# Nanobody mutations at a loop aspartate of Cas2

An exposed loop aspartate, within reach of both CDR1 and CDR3 of the starting nanobody (VHH), marks this site on CRISPR-associated protein Cas2 from Roseobacteraceae. All structures and binding outcomes here are computed predictions, and none has been measured.

Target sequence: MALFSITYDLVAEKDYDRLTDRLKELDTVKVQLSHWLLSADNSTIEVKDHLAGYIDEDDKLMVIEFSKKPAFTKAFQGTNNWLSRFF

Starting nanobody: QVQLVESGGGLVQPGGSLRLSCVDSRSTSRIYITNWYRQAPGKERELVAALTPGGSTNYADSVKGRFTISRDNAKNTVYLQMRDLKPEDTAVYYCNLANALTGRESPWGQGTQVTVSS

Predicted structure:
């Protein structure tokens, strides 16, 4: 089991629904407008390859694995609760 | 070896209710899809219900409206609540976990028998 930071830049509005609907199906929390955290039993490449199926070729996606508690000034409601499951 | 344990089966009359439990001793089910399958004598194993990490549910048409899958995170347990049971629901019921990204499933457990008979 690993933790991932997922960020994206989406060109078309329809891509928002496809990607964000998929992220809601996984063990995730939305922490900023285009930034989610994910818990999964997968490699970084597997996560990237899976999510790439929900965006268009013009869209940008980055997946970073992390192991230390992230620090932030503000995040969407639910972020601290989600992080407390792991830290 | 991590193994899922099914329980809650039994003998019930038509129209009755049972609640099945699926317990993972390692508390890992929350990041996986939890599936309930059933296998009646002489038939193939079929998917009955699924629960995603995000809380979405899917049901076989034959049980929609009668069965409900849910998770109790405090107990690390996924339930299958079965209502309005019919003789055709008679089967051994199994739970397993699937990787939410790849779909790879865990090995099968022993299952729990549900028998609906008048």
């Amino acid at each position: 089991m690993a933790l991932f930071s997922i960020t994206y830049d989406l060109v078309a509005e329809k891509d928002y629904d496809r990607l964000t609907d998929r992220l809601k199906e996984l063990d995730t929390v939305k922490v900023q407008l285009s930034h989610w955290l994910l818990s999964a039993d997968n490699s970084t490449i597997e996560v990237k390859d899976h999510l790439a199926g929900y965006i268009d070729e013009d869209d940008k996606l980055m997946v970073i694995e992390f192991s230390k508690k992230p620090a932030f000034t503000k995040a969407f409601q639910g972020t601290n609760n989600w992080l407390s499951r792991f830290f | 070896q991590v193994q899922l344990v099914e329980s809650g089966g039994g003998l019930v009359q038509p129209g009755g209710s049972l609640r099945l439990s699926c317990v993972d001793s390692r508390s890992t089910s929350r990041i996986y899809i939890t599936n309930w399958y059933r296998q009646a004598p002489g038939k193939e194993r079929e998917l009955v219900a699924a629960l995603t990490p995000g809380g979405s549910t899917n049901y076989a048409d034959s049980v929609k409206g009668r069965f409900t899958i849910s998770r109790d995170n405090a107990k690390n347990t996924v339930y299958l609540q079965m209502r309005d049971l019919k003789p055709e629901d008679t089967a051994v019921y199994y739970c397993n976990l699937a990787n939410a990204l790849t779909g790879r499933e865990s090995p099968w457990g022993q299952g729990t028998q549900v028998t609906v008979s008048s």

Numbering runs sequentially along each chain and follows no antibody scheme. The aspartate is Cas2 D41, which follows the strand residues S39 and A40. Nearby, the target presents its N-terminal M1, loop residues L26, D27 and N42, and helical residues including R22, E25, E46, V47, H50 and R85.

All mutations are in the nanobody. Each mutant is compared with the parent sequence, meaning the best design up to that point.

## 1. T52Y

T52, in CDR2, only grazes Cas2 E25. Replacing it with tyrosine is predicted to destabilize the complex greatly, and the mutant is dropped. No reliable binding pose emerges, so there are no new contacts to inspect. A plausible reading is that the ring is too large for the space beside E25.

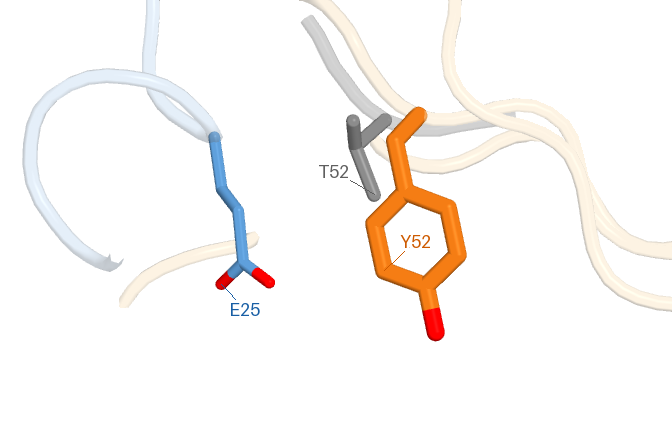
T52Y beside Cas2 E25, with the old side chain in gray, the new one in orange and target residues in blue. In every panel, a dashed line is a polar contact in that particular model; the text counts only contacts that most of the models share.

## 2. Y32N

In CDR1, Y32 lies against Cas2 D41 and hydrogen-bonds to it. The predicted effect of asparagine here is negative, so the parent sequence stands. N32 makes no lasting contact with the target. An amide can donate a hydrogen bond to a carboxylate, but this one is probably too short to reach.

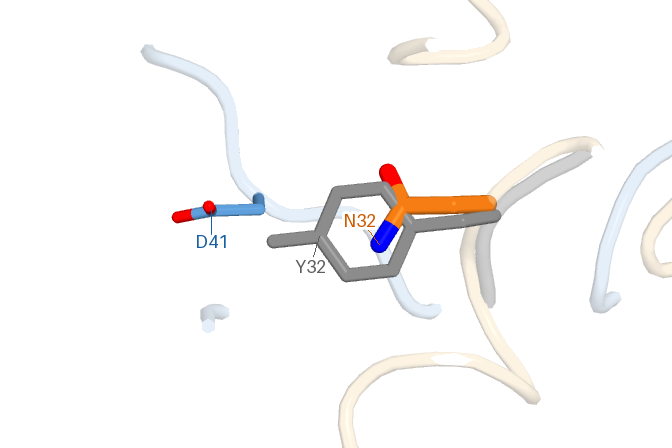
Y32N with Cas2 D41.

## 3. Y32F + G54H

This mutant removes the hydroxyl from Y32, the partner of Cas2 D41, and adds a side chain at CDR2 G54, whose backbone hydrogen-bonds to the backbone of Cas2 E25. The predicted effect is strongly negative, and neither mutation is kept. The nanobody has no dependable pose. Phenylalanine cannot supply the bond to D41, and histidine may crowd the close approach of the two backbones, but this pair cannot tell those causes apart.

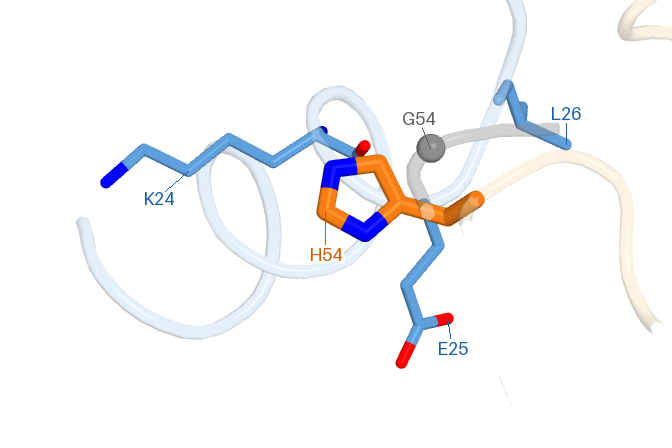
G54H with Cas2 K24, E25 and L26.

## 4. L101I

L101, in CDR3, rests on Cas2 L26, N42, V47 and H50, and its backbone hydrogen-bonds to H50. Isoleucine is predicted to stabilize the complex, and the mutant becomes the parent sequence.

I101 touches the same residues but loses the backbone bond, while nanobody T52 gains a hydrogen bond to Cas2 E25. Both isomers suit this partly hydrophobic patch. Branching closer to the backbone may seat the nanobody a little differently and bring CDR2 into better contact.

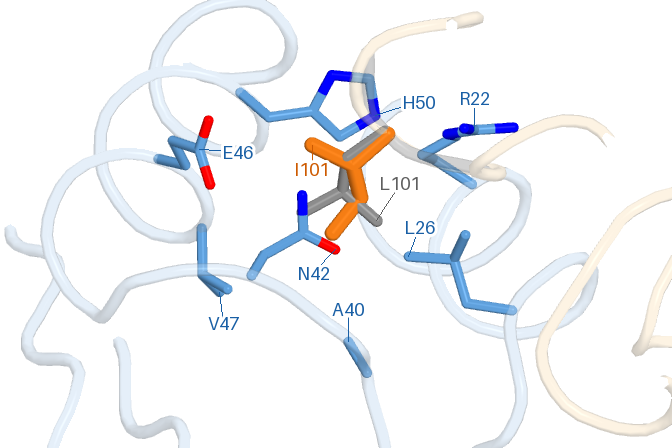
L101I among Cas2 R22, L26, A40, N42, E46, V47 and H50.

## 5. N99D

CDR3 N99 hydrogen-bonds to the backbone of Cas2 D41 and to Cas2 N42. Changing its amide to a carboxylate has a negative predicted effect, and asparagine stays.

D99 holds on to N42 but loses the D41 backbone, and nanobody I101 comes away from Cas2 V47. Aspartate has nearly the same shape as asparagine, so the likely causes are chemical: it lacks a side-chain donor and brings negative charge toward an acidic residue.

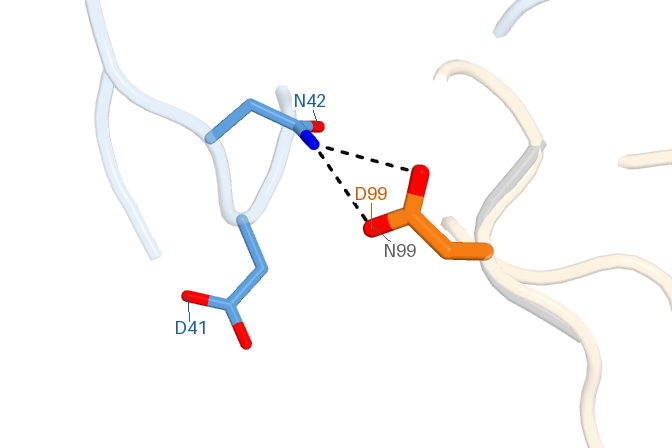
N99D with Cas2 D41 and N42.

## 6. R30Y + N99L

R30, in CDR1, lies against Cas2 R85 although both are positively charged, while N99 bonds to the target's D41–N42 loop. Together, the mutations are predicted to destabilize the complex severely, and both are discarded. No credible pose is found. Tyrosine would remove a like-charge pairing and leucine would remove hydrogen bonds, but their separate effects cannot be read from this mutant.

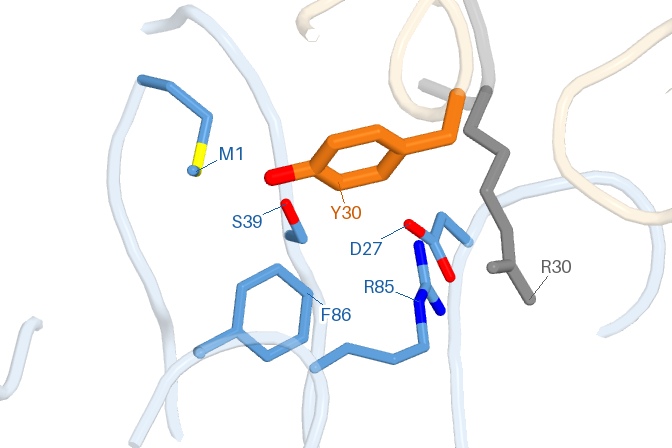
R30Y with Cas2 M1, D27, S39, R85 and F86.

## 7. Y32F

Here the only change is removal of the hydroxyl from Y32, which packs against Cas2 D41 and hydrogen-bonds to it. The predicted effect is large and negative, leaving the parent sequence unchanged.

The mutant has no reliable pose even though the ring remains. Taken with Y32N, this suggests that the position needs a donor held at tyrosine's full reach. Y32F could also account for the outcome of mutant 3, so G54H cannot be judged from that pair.

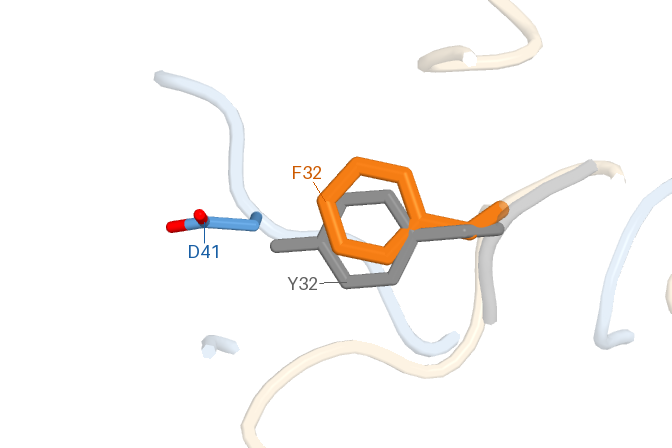
Y32F with Cas2 D41.

## 8. N99L

Leucine alone now replaces the asparagine that bonds to Cas2 N42 and the D41 backbone. It is predicted to destabilize the complex greatly and is not retained.

Again no trustworthy pose forms. Leucine is similar in size but has no polar atoms in its side chain, so it probably leaves the target loop's polar groups without partners. This mutation is enough to explain mutant 6, which leaves the effect of R30Y unknown.

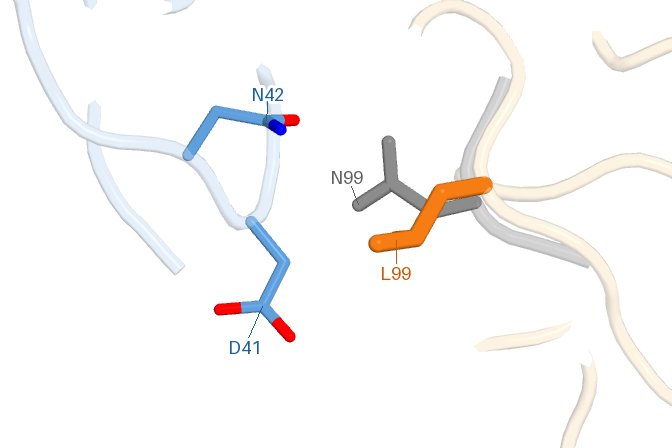
N99L with Cas2 D41 and N42, the mutant overlaid on the pose of the earlier design.

## 9. T102S

T102, in CDR3, brushes Cas2 N42 and E46. With serine the predicted effect is essentially neutral, and the parent sequence keeps threonine. S102 makes the same faint contacts, although nanobody I101 no longer packs against Cas2 V47. The threonine methyl group seems to contribute little at this edge of the interface.

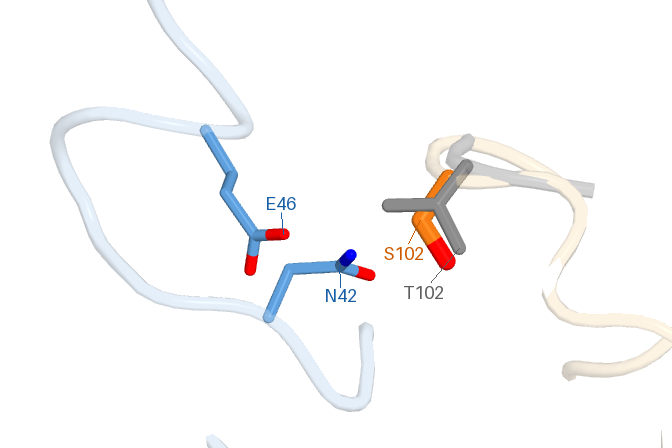
T102S with Cas2 N42 and E46.

## 10. T52S + A100P

T52 now hydrogen-bonds to Cas2 E25, and the backbone of CDR3 A100 hydrogen-bonds to Cas2 R22. For the pair, the predicted effect is positive, and both mutations enter the parent sequence.

S52 preserves the bond to E25. P100 preserves the bond to R22 and adds packing against Cas2 L26. Next door, I101 gains contact with E46 and a backbone bond to H50, while losing V47. Proline may help by covering the leucine and stiffening CDR3, and serine may fit more easily beside E25, but neither is tested alone.

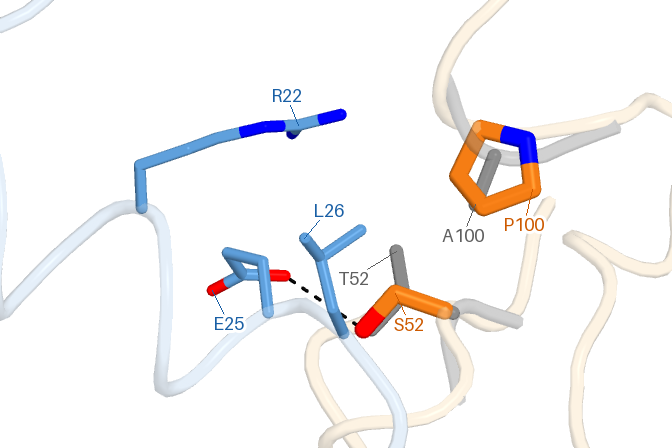
A100P and T52S with Cas2 R22, E25 and L26.

## 11. I31S

I31, in CDR1, spreads across Cas2 M1, D27, S39, A40 and D41. Serine in its place is predicted to stabilize the complex and is carried forward.

S31 still touches M1 and D27, and it hydrogen-bonds to D27 and S39. Nanobody Y32 picks up contact with M1, while I101 gives up L26, E46 and its backbone bond to H50. The isoleucine was covering largely polar surface, and a small hydroxyl that satisfies those groups appears to be worth more than the lost packing.

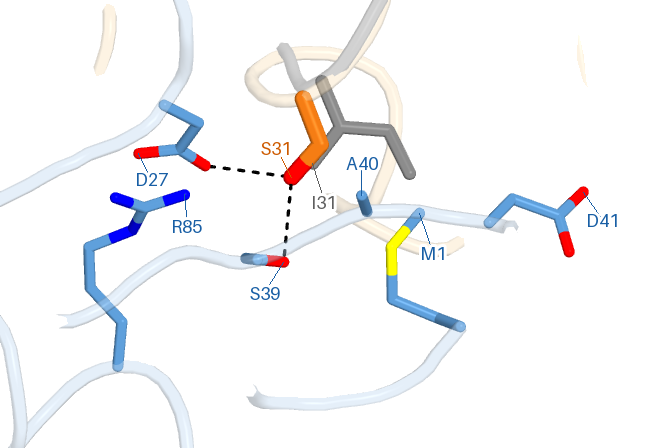
I31S among Cas2 M1, D27, S39, A40, D41 and R85.

## 12. N99Y

Tyrosine is substituted for N99, the link to Cas2 N42 and the backbone of D41. The result is a strongly negative predicted effect, and the mutant is set aside.

Y99 packs against D41 and hydrogen-bonds to it, but the original bonds to the backbone and to N42 are gone. Considered with aspartate and leucine, this suggests that a compact amide matches the loop in a way that neither similar size nor another polar group reproduces.

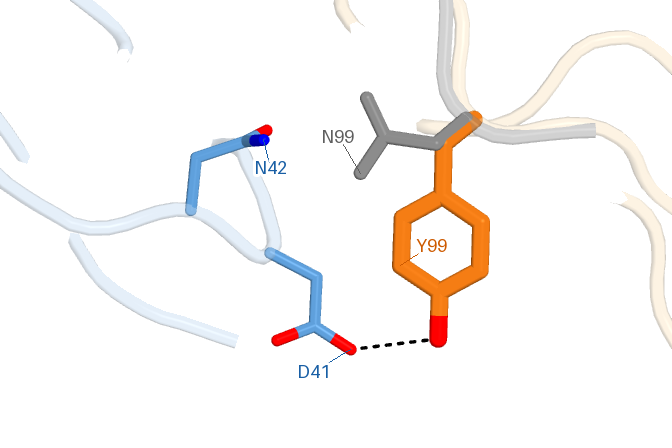
N99Y with Cas2 D41 and N42.

## 13. R104A

R104 sits in CDR3 and has no persistent contact with Cas2. Trimming it to alanine is predicted to leave the stability of the complex about the same, so the parent sequence is unchanged. A104 does not engage the target either. The arginine's charge apparently adds little from this position, despite the acidic residues in the site.

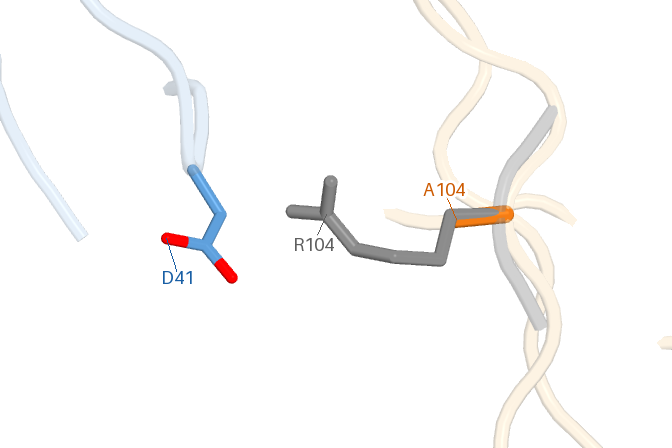
R104A with Cas2 D41.

## 14. Y32F + P53D

Y32 now touches Cas2 M1 as well as packing on and bonding to D41, and CDR2 P53 rests on Cas2 L26 and D27. This combination is predicted to destabilize the complex sharply and is not adopted.

F32 has no steady hold on the target. D53 forms a salt bridge with Cas2 R22 but also sits near the like-charged E25. Nanobody S31 shifts onto L26, losing M1 and its bonds to D27 and S39, while I101 gains E46 and V47. The nanobody seems to have slipped. Y32F is already damaging alone, so the contribution of P53D is unclear, beyond the fact that its salt bridge does not rescue the pair.

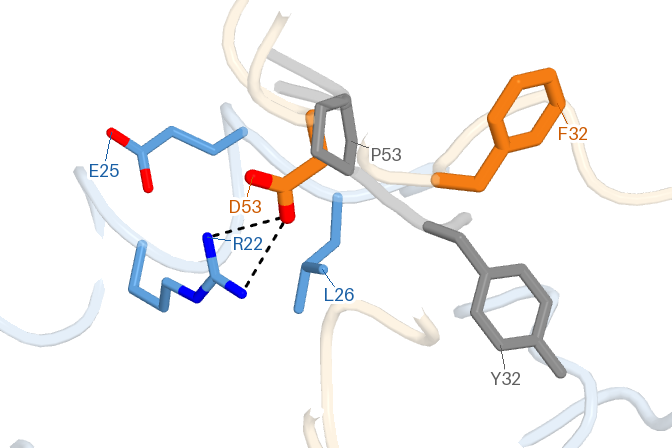
P53D and Y32F with Cas2 R22, E25 and L26, the earlier nanobody overlaid on the new pose.

## 15. S31D

S31 touches Cas2 M1 and hydrogen-bonds to D27 and S39. For aspartate, the predicted effect is strongly negative, and serine remains.

D31 keeps contact with all of these residues and still bonds to S39, but its bond to D27 gives way to a close pairing of negative charges. That repulsion probably outweighs the gains in CDR3, where I101 and T102 pack against Cas2 E46 and I101 recovers its backbone bond to H50. With isoleucine also less favorable than serine, the position appears to prefer a small, neutral donor.

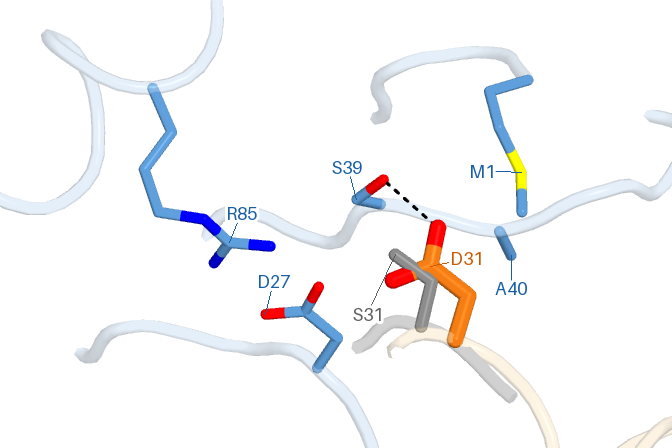
S31D among Cas2 M1, D27, S39, A40 and R85.

## 16. P53I + T102R

P53 lies on Cas2 L26 and D27, whereas T102 only skims N42 and E46. The double mutant is predicted to destabilize the complex markedly, and neither change is kept.

I53 covers the same residues as proline, R102 forms a salt bridge with E46, and I101 regains L26. However, nanobody S52, G54 and S56 all lose their hydrogen bonds to Cas2 E25. Removing proline may reshape CDR2, or the arginine may pull the nanobody into a different position. Either way, the loss of the E25 network is the likeliest cost.

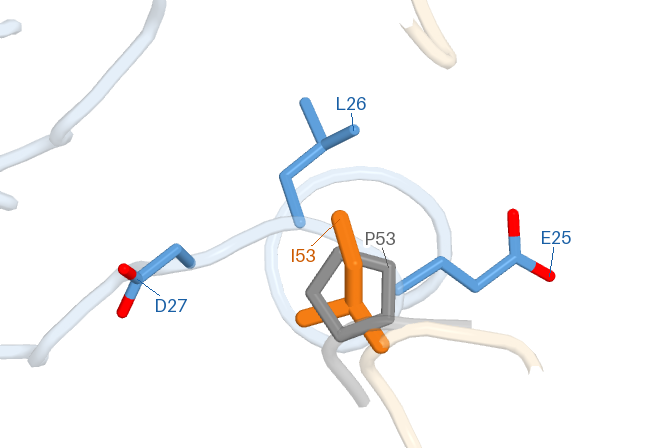
P53I with Cas2 E25, L26 and D27.

## 17. T28Y

T28, in CDR1, makes only glancing contact with Cas2 M1. Tyrosine has a roughly neutral predicted effect and is not carried forward. Y28 does pack against M1, but added contact with a chain terminus, which may be mobile, appears to bring little benefit.

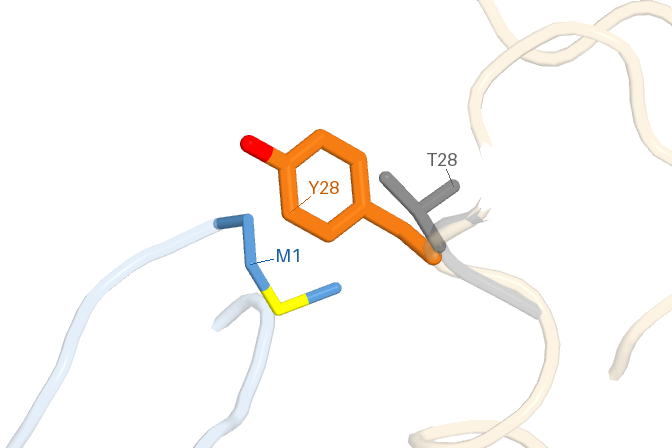
T28Y with Cas2 M1.

## What Cas2 favors in a binder

The best design overall is mutant 11, which combines I31S + T52S + A100P + L101I. It is predicted to form a far more stable complex than the starting nanobody, and its interface is modelled with confidence.

Final sequence: QVQLVESGGGLVQPGGSLRLSCVDSRSTSRSYITNWYRQAPGKERELVAALSPGGSTNYADSVKGRFTISRDNAKNTVYLQMRDLKPEDTAVYYCNLANPITGRESPWGQGTQVTVSS

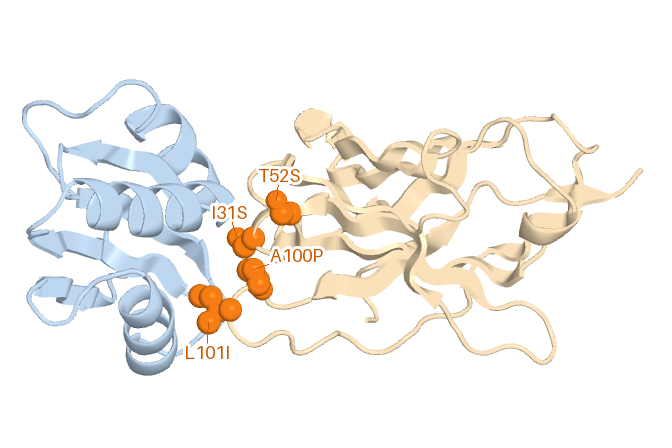
The final complex, with Cas2 in pale blue, the nanobody in pale orange and the side chains that differ from the start as orange spheres.

The predictions favor precisely placed, neutral hydrogen-bonding groups against the target's acidic residues. The D41–N42 loop of Cas2 calls for tyrosine at nanobody position 32 and asparagine at 99, and every replacement tried at either position is unfavorable. Cas2 D27 and S39 are best served by a small hydroxyl at 31. Cas2 E25 is held by S52, S56 and the backbone of G54, with P53 alongside on L26 and D27.

Compact nonpolar residues suit the rest of the interface. Proline at 100, introduced together with S52, covers Cas2 L26 and keeps the backbone bond to R22, while isoleucine at 101 packs against N42 and H50. The mutations tried alone at 28, 102 and 104 make little difference, and whether R30 should stay beside Cas2 R85 is unresolved.

The predictions argue against negative charge at 31 or 99, a bulky ring at 52 or 99, and loss of the hydroxyl at 32. They also disfavor combinations that gain a salt bridge while giving up the hydrogen bonds to Cas2 E25, D27 or D41.